How does an antibody grip a small helical protein whose surface mixes acidic, basic and oily side chains? Covering a charge costs it its water, so the binder must offer something in exchange while also fitting the nonpolar patches. The target here is an acyl carrier protein from Gammaproteobacteria.

Target sequence: MSNVVRDFIVSLLEKKQAIPAVLDINDYRFMESGHIDSLAVMKFILQIEDKFDIEISDEDMLSQQFQTVGGLSAIVNEKIGLK

Starting antibody Fv: VH: QVQLVQSGAEVKKPGSSVKVSCKASGYTFTSYHMHWVRQAPGQGLEWIGYILPRTGYTEYNQNFKDKATITADESTNTAYMELSSLRSEDTAFYFCARLQGEDDYWGQGTTVTVSS VL: DIQLTQSPSSLSASVGDRVTMSCKSSQSLEGWDPGKYGLAWYQQKPGKAPKLLIYWADKLQSGVPSRFSGSGSGTDFTLTISSLQPEDIATYYCHQDLLLSTFGGGTKLEIK

Computed backbone of the complex, before any changes:
Amino acid sequence: MSNVVRDFIVSLLEKKQAIPAVLDINDYRFMESGHIDSLAVMKFILQIEDKFDIEISDEDMLSQQFQTVGGLSAIVNEKIGLK
Amino acid sequence: QVQLVQSGAEVKKPGSSVKVSCKASGYTFTSYHMHWVRQAPGQGLEWIGYILPRTGYTEYNQNFKDKATITADESTNTAYMELSSLRSEDTAFYFCARLQGEDDYWGQGTTVTVSS
Amino acid sequence: DIQLTQSPSSLSASVGDRVTMSCKSSQSLEGWDPGKYGLAWYQQKPGKAPKLLIYWADKLQSGVPSRFSGSGSGTDFTLTISSLQPEDIATYYCHQDLLLSTFGGGTKLEIK
Repeated sequence: MSNVVRDFIVSLLEKKQAIPAVLDINDYRFMESGHIDSLAVMKFILQIEDKFDIEISDEDMLSQQFQTVGGLSAIVNEKIGLK
Repeated sequence: QVQLVQSGAEVKKPGSSVKVSCKASGYTFTSYHMHWVRQAPGQGLEWIGYILPRTGYTEYNQNFKDKATITADESTNTAYMELSSLRSEDTAFYFCARLQGEDDYWGQGTTVTVSS
Repeated sequence: DIQLTQSPSSLSASVGDRVTMSCKSSQSLEGWDPGKYGLAWYQQKPGKAPKLLIYWADKLQSGVPSRFSGSGSGTDFTLTISSLQPEDIATYYCHQDLLLSTFGGGTKLEIK
């Protein structure tokens, strides 16, 4: 239940391409790895925003948390909690 | 080689349930969505839903969300689809499929026949 | 939900003919990469599982004859067979996986 956001994000990433074997999926860096590039990132975020009916700000996108699956999941969960 | 092997044909009475299995081999089971697709006699392909085995995350066609339950067992590399409250209209050929990326892999299909 | 509408529902042509069929989406299939559309074409022969022909709207799957091609953008897509062969008798489905997953209703191709 607390993992619904993370699980959706992982599902989106896997639709684009397979995530390599990692010890902890929460540590996966989807931009640094080349999984999502700067052109694709807005579409990725829009799908997350639409799924959970939230807004991810420019400040969020510049944060260190944004860089990992776990961190992005935490940002999204925080936004859901403020609604 | 990627292979998807489905369980055998089923004959069921209305109101009962059925669980079809799809055993995967030749690839990393947890990293790809497994789709379920049905085809009624003489009809087109109808997407039922998918699961990502890594997380158990599922999505369903709205027409099937009260009919189908999709699960996966990572320890046996097997996906399952359970159909409940069977009706004669559920008589169909059911496929599992990996449809992600530049390749497709399909199970051999499972016939489910619902009759009194 | 994204709906896919295929036309015509059935089609009859002679060996050697150029054949086209249409798939229209209820919304744009532009995916994560600009100009790349999440639309695939499948061929299904009676009693067989479907087989992928075209992915990303216009990319030919390995092992598929070059007489098959896909085109289109946005919401409008076309599958073309440049010179119909007897083994091309099948039903053709378009498919999208951008939002959930959807198959079109199919186009049944017959030889005169």

Structures and binding changes alike come from a computer model's assessment of each interface, not from experiment. Numbering is sequential along each chain; residues marked VH or VL belong to the antibody, and all others to the target. Each design is compared with the parent, the best design so far.

What happens with VH Y32S and H33N, in CDR-H1?

Prediction: The effect is strongly negative, and no reliable complex emerges. In the parent, VH His33 hydrogen-bonds to Ser11 and lies against Glu14 and Lys15, while VH Tyr32 only grazes Ala18. Smaller side chains probably leave this helix poorly covered.

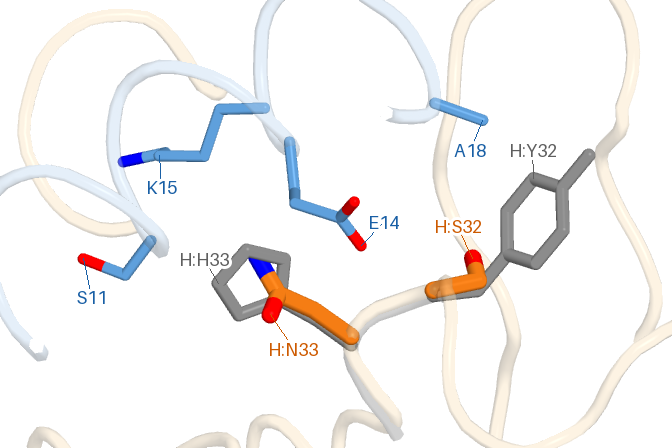
VH Y32S and H33N near Ser11, Glu14, Lys15 and Ala18, with old side chains gray, new ones orange and target residues blue. In every panel, a dashed line is a polar contact in that particular model; some don't hold up in repeat predictions, and the text doesn't count them.

How about VH Y57S and E59M, in CDR-H2?

Prediction: Binding is predicted to diminish sharply, leaving the arrangement uncertain. VH Tyr57 covers Asp7, Phe8 and Ser11 and hydrogen-bonds to Lys51, which also pairs with VH Glu59. Serine lacks the ring and methionine the charge; either loss could matter.

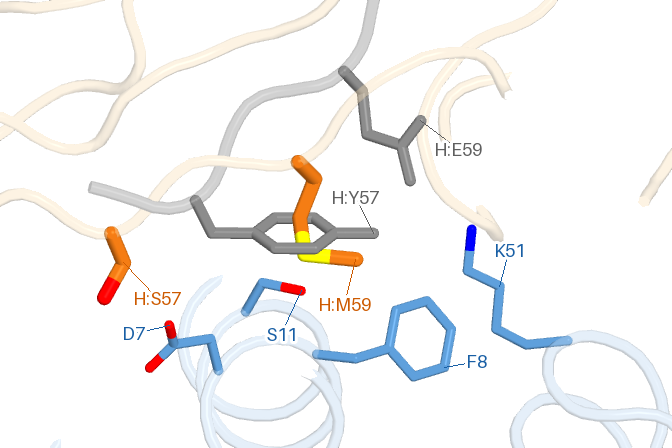
VH Y57S and E59M with Asp7, Phe8, Ser11 and Lys51.

What do VL L99Y and S101D do in CDR-L3?

Prediction: They boost modelled binding, and this design becomes the parent. Neither old residue has a steady contact. VL Tyr99 now brushes Gln47, and VL Asp101 forms a salt bridge with Lys15, although that lysine loses its bridge to VL Asp97 and its contacts with VH Tyr50. The new acid may be a better-placed partner.

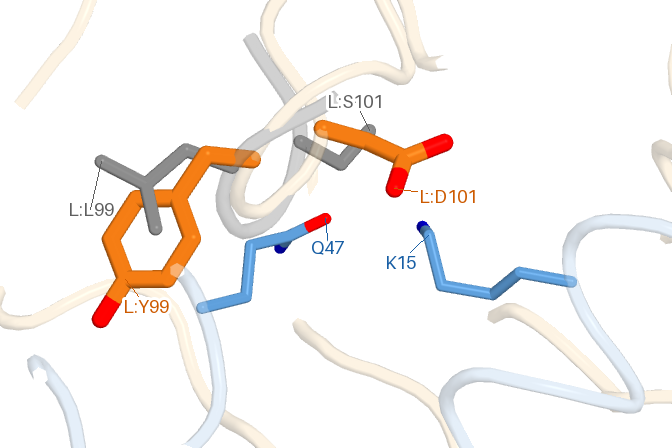
VL L99Y and S101D with Lys15 and Gln47.

Suppose we pair VH Y32I with VH L52Y, in CDR-H2?

Prediction: The pair is highly deleterious, and the model cannot settle on a complex. VH Tyr32 rests on Ala18 in the parent, and VH Leu52 fits against Val10, Ser11 and Glu14. A tyrosine may crowd that spot, though losing the ring at VH 32 could also contribute.

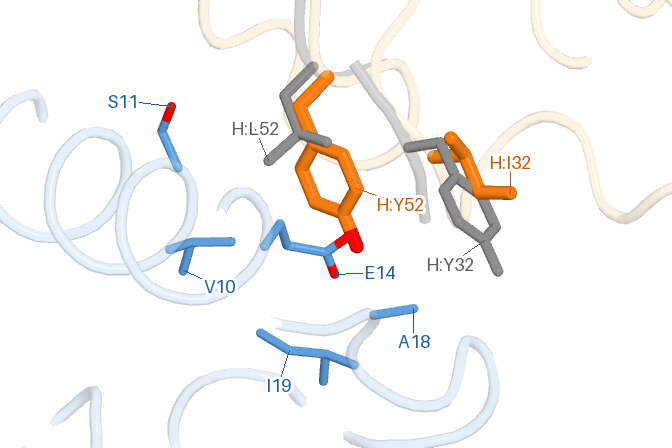
VH L52Y and Y32I, overlaid on the earlier design's pose, with Val10, Ser11, Glu14, Ala18 and Ile19.

What of VH Y57M with VL W32D, in CDR-L1?

Prediction: The effect is severely negative, with no dependable placement. VL Trp32 fills a largely hydrophobic site among Leu12, Ile36, Ala40 and Phe44 and hydrogen-bonds to Gln47. A small charged aspartate seems ill suited there, and VH 57 loses its ring over Phe8 too.

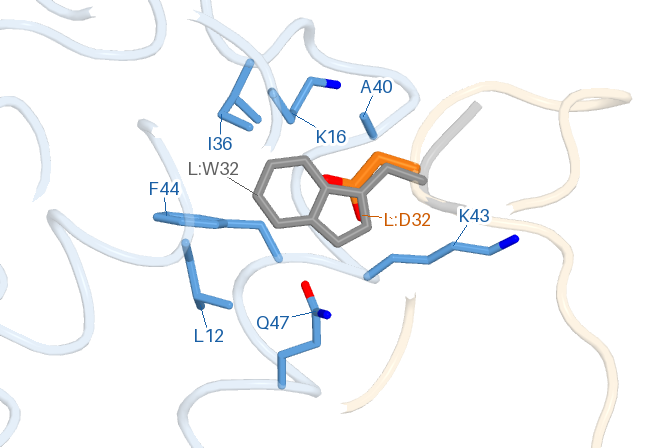
VL W32D with Leu12, Lys16, Ile36, Ala40, Lys43, Phe44 and Gln47.

Where do VH H33K and R54N lead?

Prediction: Expected binding falls steeply, and the complex is left undefined. VH Arg54, in CDR-H2, pairs with Glu14 and hydrogen-bonds to the Ile19 backbone; asparagine has neither its charge nor its reach. Lysine at VH 33 would also bring positive charge near Lys15.

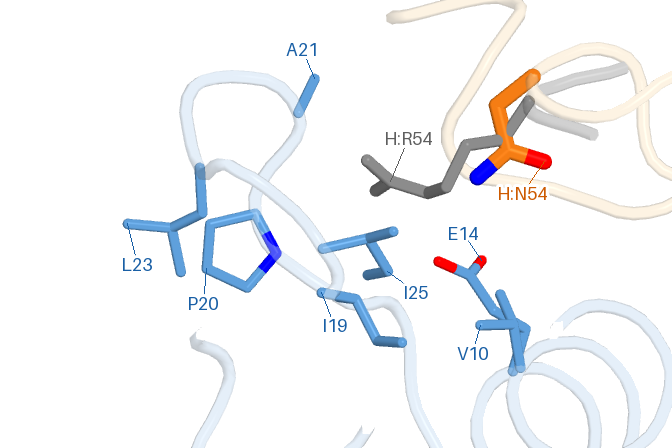
VH R54N, overlaid on the earlier design's pose, with Val10, Glu14, Ile19, Pro20 and Ile25.

What follows from VH G101N, in CDR-H3, with VL L98D?

Prediction: The design is predicted to be beneficial, so both substitutions are kept. VL Asp98 hydrogen-bonds to Gln47, which leucine only skims, and VH Asn101 makes slight contact with Lys15 where glycine has none. VL Tyr99 also settles against Phe8 and Lys51 and bonds to Asp50, while backbone bonds to Lys43 and Lys15 disappear. A better-seated CDR-L3 may explain the gain.

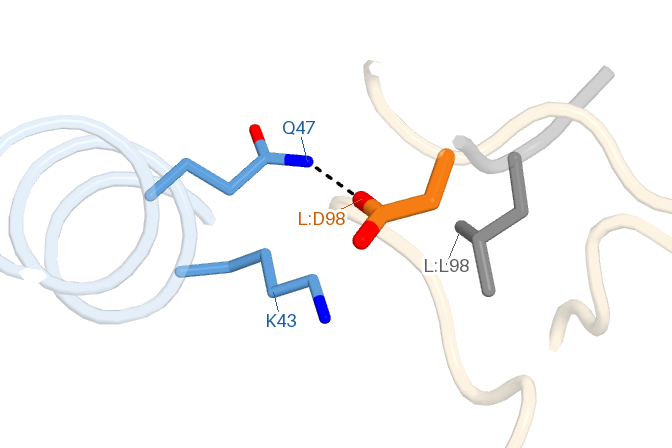
VL L98D with Lys43 and Gln47.

And VH S31P with VH Q100F?

Prediction: The predicted effect is positive, and this becomes the parent. Both old residues meet the target only lightly. Now VH Pro31 rests on Ala18, and VH Phe100 lies along Lys15, Lys16 and Gln17, plausibly using the nonpolar stems of those long side chains. VL Trp32 also reaches Leu13. Neither substitution can be credited separately.

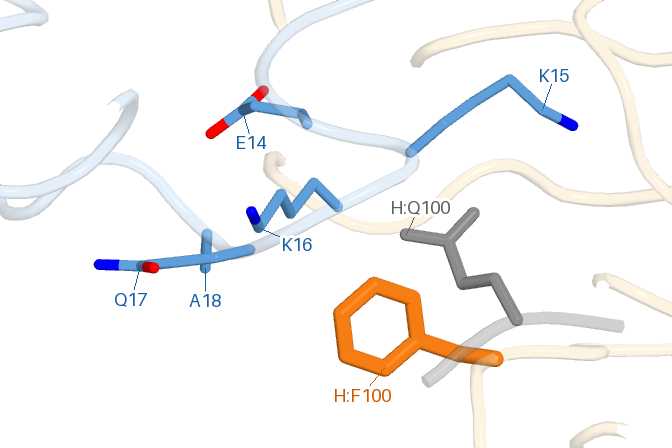
VH Q100F with Glu14, Lys15, Lys16, Gln17 and Ala18.

How does the interface respond to VH Y57R and VL Y99F?

Prediction: Binding is predicted to diminish greatly. VL Phe99 keeps the contact with Phe8 and adds Leu12. VH Arg57, however, leaves Ser11 and sits near Lys51, whose bridge to VH Glu59 is lost. Repulsion between the positive charges is a likely contributor.

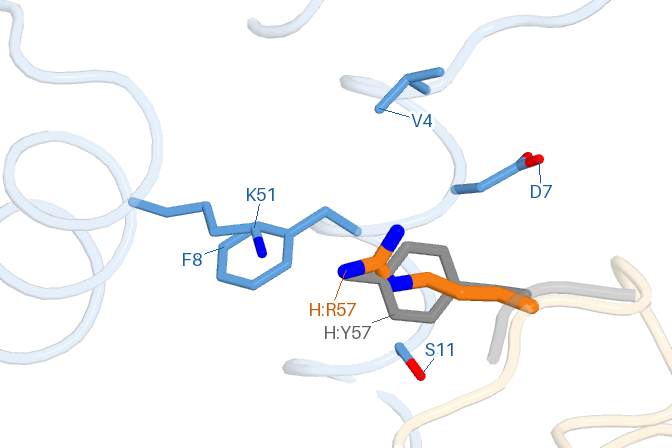
VH Y57R with Val4, Asp7, Phe8, Ser11 and Lys51.

What comes of VH P31A and H33F?

Prediction: Together they are strongly deleterious. VH Phe33 touches the same residues as histidine but cannot hydrogen-bond to Ser11, and VH Ala31 gives up proline's contact with Ala18. A ring alone may not suffice at VH 33.

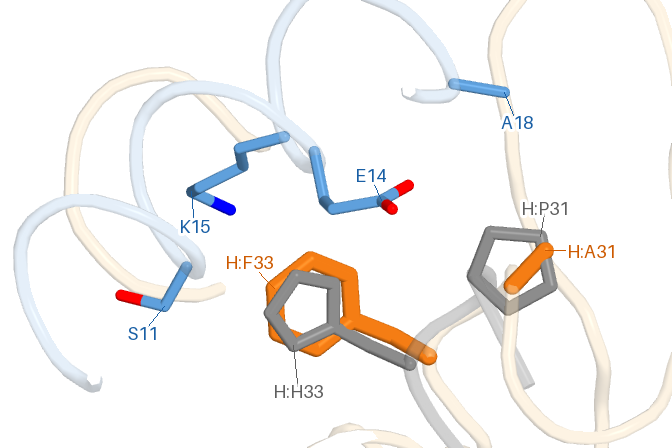
VH H33F and P31A with Ser11, Glu14, Lys15 and Ala18.

What if VH H33N is combined with VL P34H?

Prediction: The predicted effect is large and negative. VH Asn33 retains only a faint contact with Lys15, losing Ser11 and Glu14, so polarity alone seems insufficient too. VL His34 also barely reaches Leu39, where proline makes a nonpolar contact.

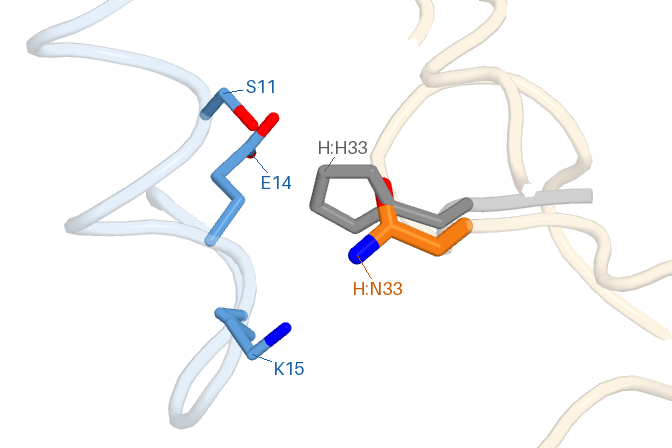
VH H33N with Ser11, Glu14 and Lys15.

How do VH F100Y and VL D33E fare?

Prediction: They are neutral, and the parent stays. VH Tyr100 gives up Lys15 and Gln17 but keeps Lys16 and bonds to its backbone. VL Glu33 loses the aspartate's salt bridge to Lys16, along with its unfavorable closeness to Asp37. These changes may offset each other.

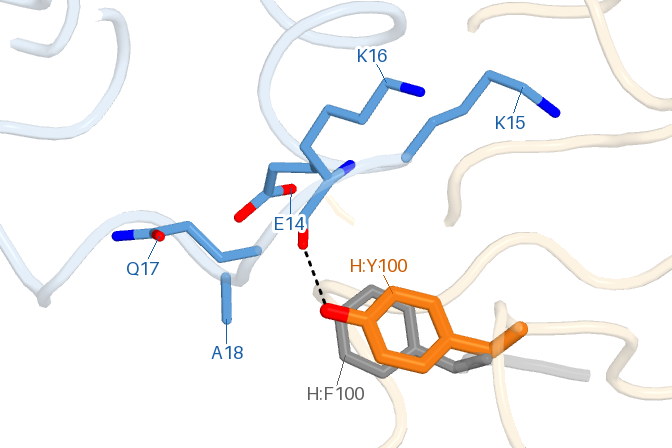
VH F100Y with Glu14, Lys15, Lys16, Gln17 and Ala18.

What about removing acids, with VL D33N and D97S?

Prediction: Modelled binding hardly changes. VL Asn33 sheds both the attraction to Lys16 and the repulsion from Asp37, and VL Ser97 gains a backbone bond to Lys15. Hydrogen bonds to Gln47 vanish while VL Glu30 pairs with Lys43, suggesting an even trade.

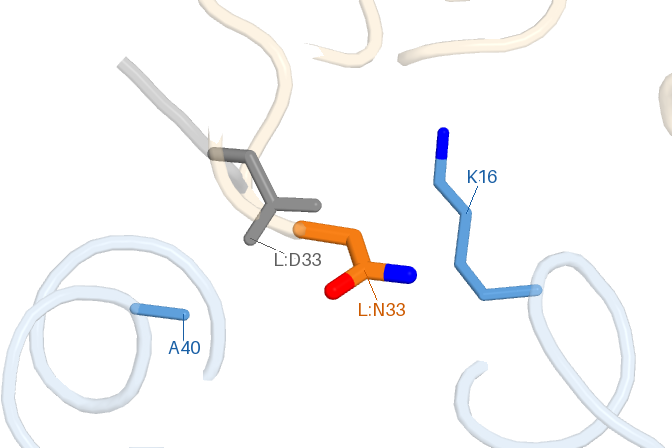
VL D33N with Lys16 and Ala40.

What would VH Y57P and VL W32L do?

Prediction: They diminish predicted binding markedly. VH Pro57 no longer reaches Phe8. VL Leu32 keeps Ile36, Lys43 and Phe44 but loses Leu12, Leu13, Lys16, Ala40 and the bond to Gln47. Both replacements are nonpolar, but apparently too small.

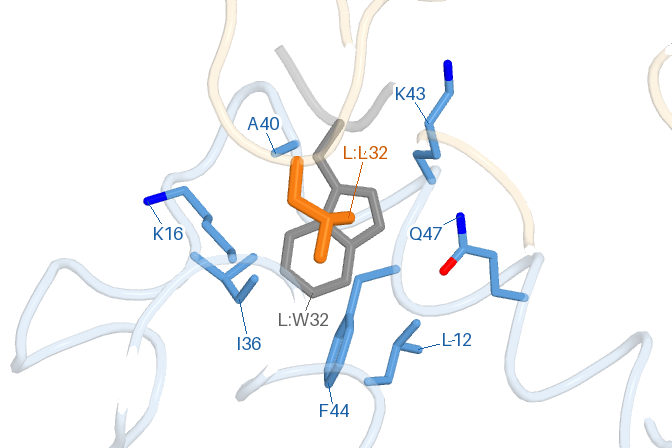
VL W32L with Leu12, Lys16, Ile36, Ala40, Lys43, Phe44 and Gln47.

Where does VH F100H with VL D101P leave us?

Prediction: The outcome is about neutral. VH His100 exchanges phenylalanine's packing for hydrogen bonds to the backbone of Glu14 and Lys15. VL Pro101 loses the salt bridge to Lys15, while VL Asp98 gains one with Lys43, perhaps compensating.

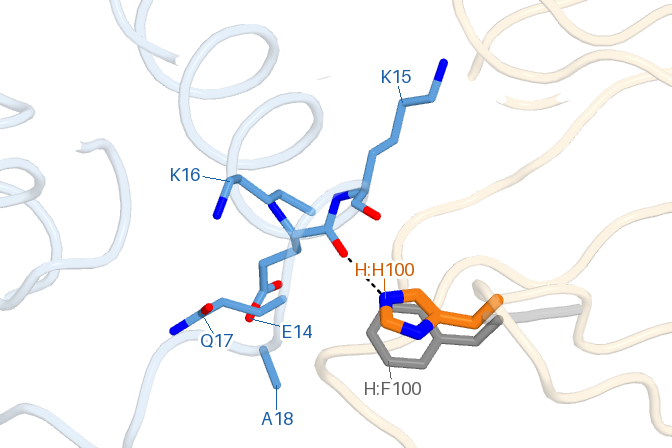
VH F100H with Glu14, Lys15, Lys16, Gln17 and Ala18.

What is the effect of VH T55A and Y57I?

Prediction: It is strongly negative. VH Ala55 loses threonine's contact with Asp7, and VH Ile57 touches Asp7 but neither Phe8 nor Ser11. A branched side chain probably cannot span the helix face as a flat ring does.

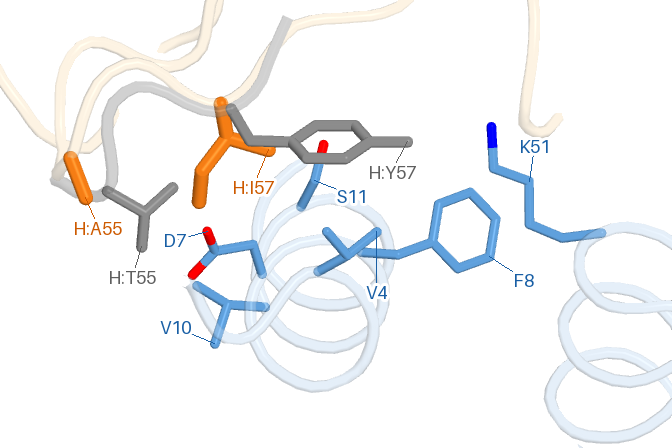
VH Y57I and T55A with Val4, Asp7, Phe8, Val10, Ser11 and Lys51.

How does VH F100H behave alongside VL Y99H?

Prediction: Expected binding is essentially unchanged. VH His100 again bonds to the target backbone. VL His99 loses tyrosine's contact with Phe8, which appears dispensable here, perhaps because VL Asp98 pairs with Lys43.

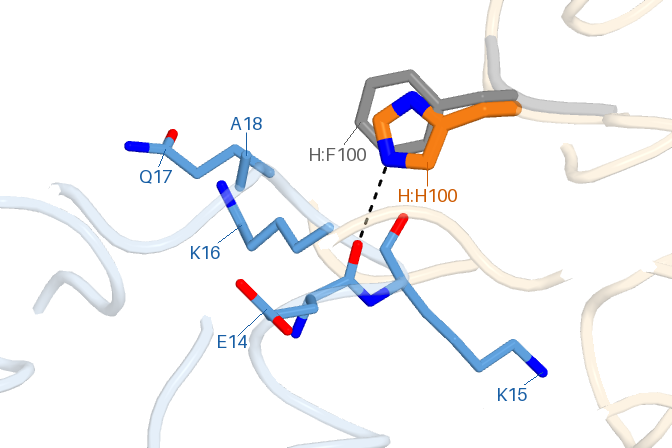
VH F100H with Glu14, Lys15, Lys16, Gln17 and Ala18.

And how does VH F100H behave with VL E30L?

Prediction: The pair is predicted to be neutral, so the parent stands. VH His100 makes the same backbone bonds and lies against Lys15. VL Leu30 only grazes Lys43, losing the glutamate's backbone hydrogen bond at little apparent cost.

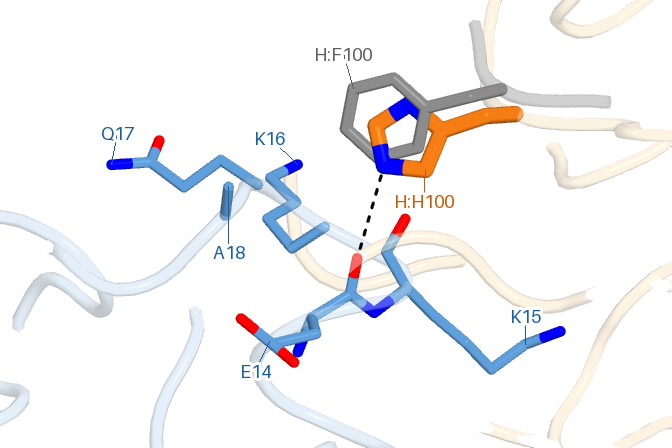
VH F100H with Glu14, Lys15, Lys16, Gln17 and Ala18.

The best design overall carries VH S31P, Q100F and G101N with VL L98D, L99Y and S101D. It is predicted to bind far better than the start, with a confidently modelled interface.

Final sequence: VH: QVQLVQSGAEVKKPGSSVKVSCKASGYTFTPYHMHWVRQAPGQGLEWIGYILPRTGYTEYNQNFKDKATITADESTNTAYMELSSLRSEDTAFYFCARLFNEDDYWGQGTTVTVSS VL: DIQLTQSPSSLSASVGDRVTMSCKSSQSLEGWDPGKYGLAWYQQKPGKAPKLLIYWADKLQSGVPSRFSGSGSGTDFTLTISSLQPEDIATYYCHQDDYLDTFGGGTKLEIK

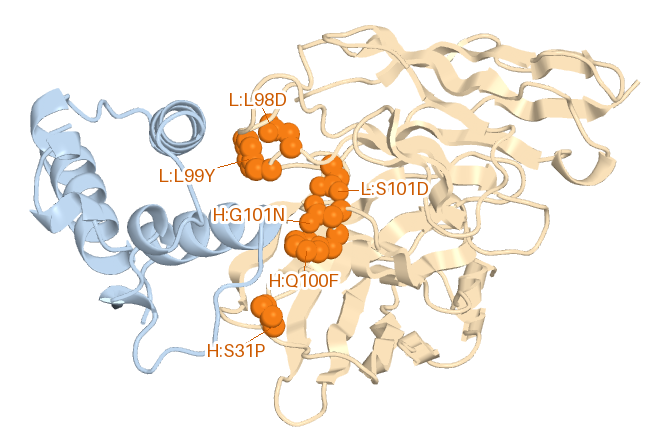
The whole final complex, with the target pale blue, the binder pale orange and side chains that differ from the start as orange spheres.

So what does this target want? The predictions favor tryptophan at VL 32, filling the hydrophobic site around Leu12, Ile36 and Phe44; tyrosine at VH 57, spanning Asp7, Phe8 and Ser11; and histidine at VH 33, both covering the helix and bonding to Ser11. Every design that replaces one of these fares far worse, though substitutions always come in pairs, so individual blame is inferred. The same caution applies to keeping compact VH Leu52, and VH Arg54 and VH Glu59 as partners for Glu14 and Lys51.

Around this core, the predictions favor acids in CDR-L3 facing Lys15 and Gln47, proline at VH 31 against Ala18, and a ring at VH 100, where phenylalanine, tyrosine and histidine all serve. VL 30, 33, 97, 99 and 101 tolerate the changes seen in the neutral designs. What to avoid, by these predictions, is shrinking the core aromatics, putting charge into the tryptophan's site, or placing a positive side chain beside Lys51.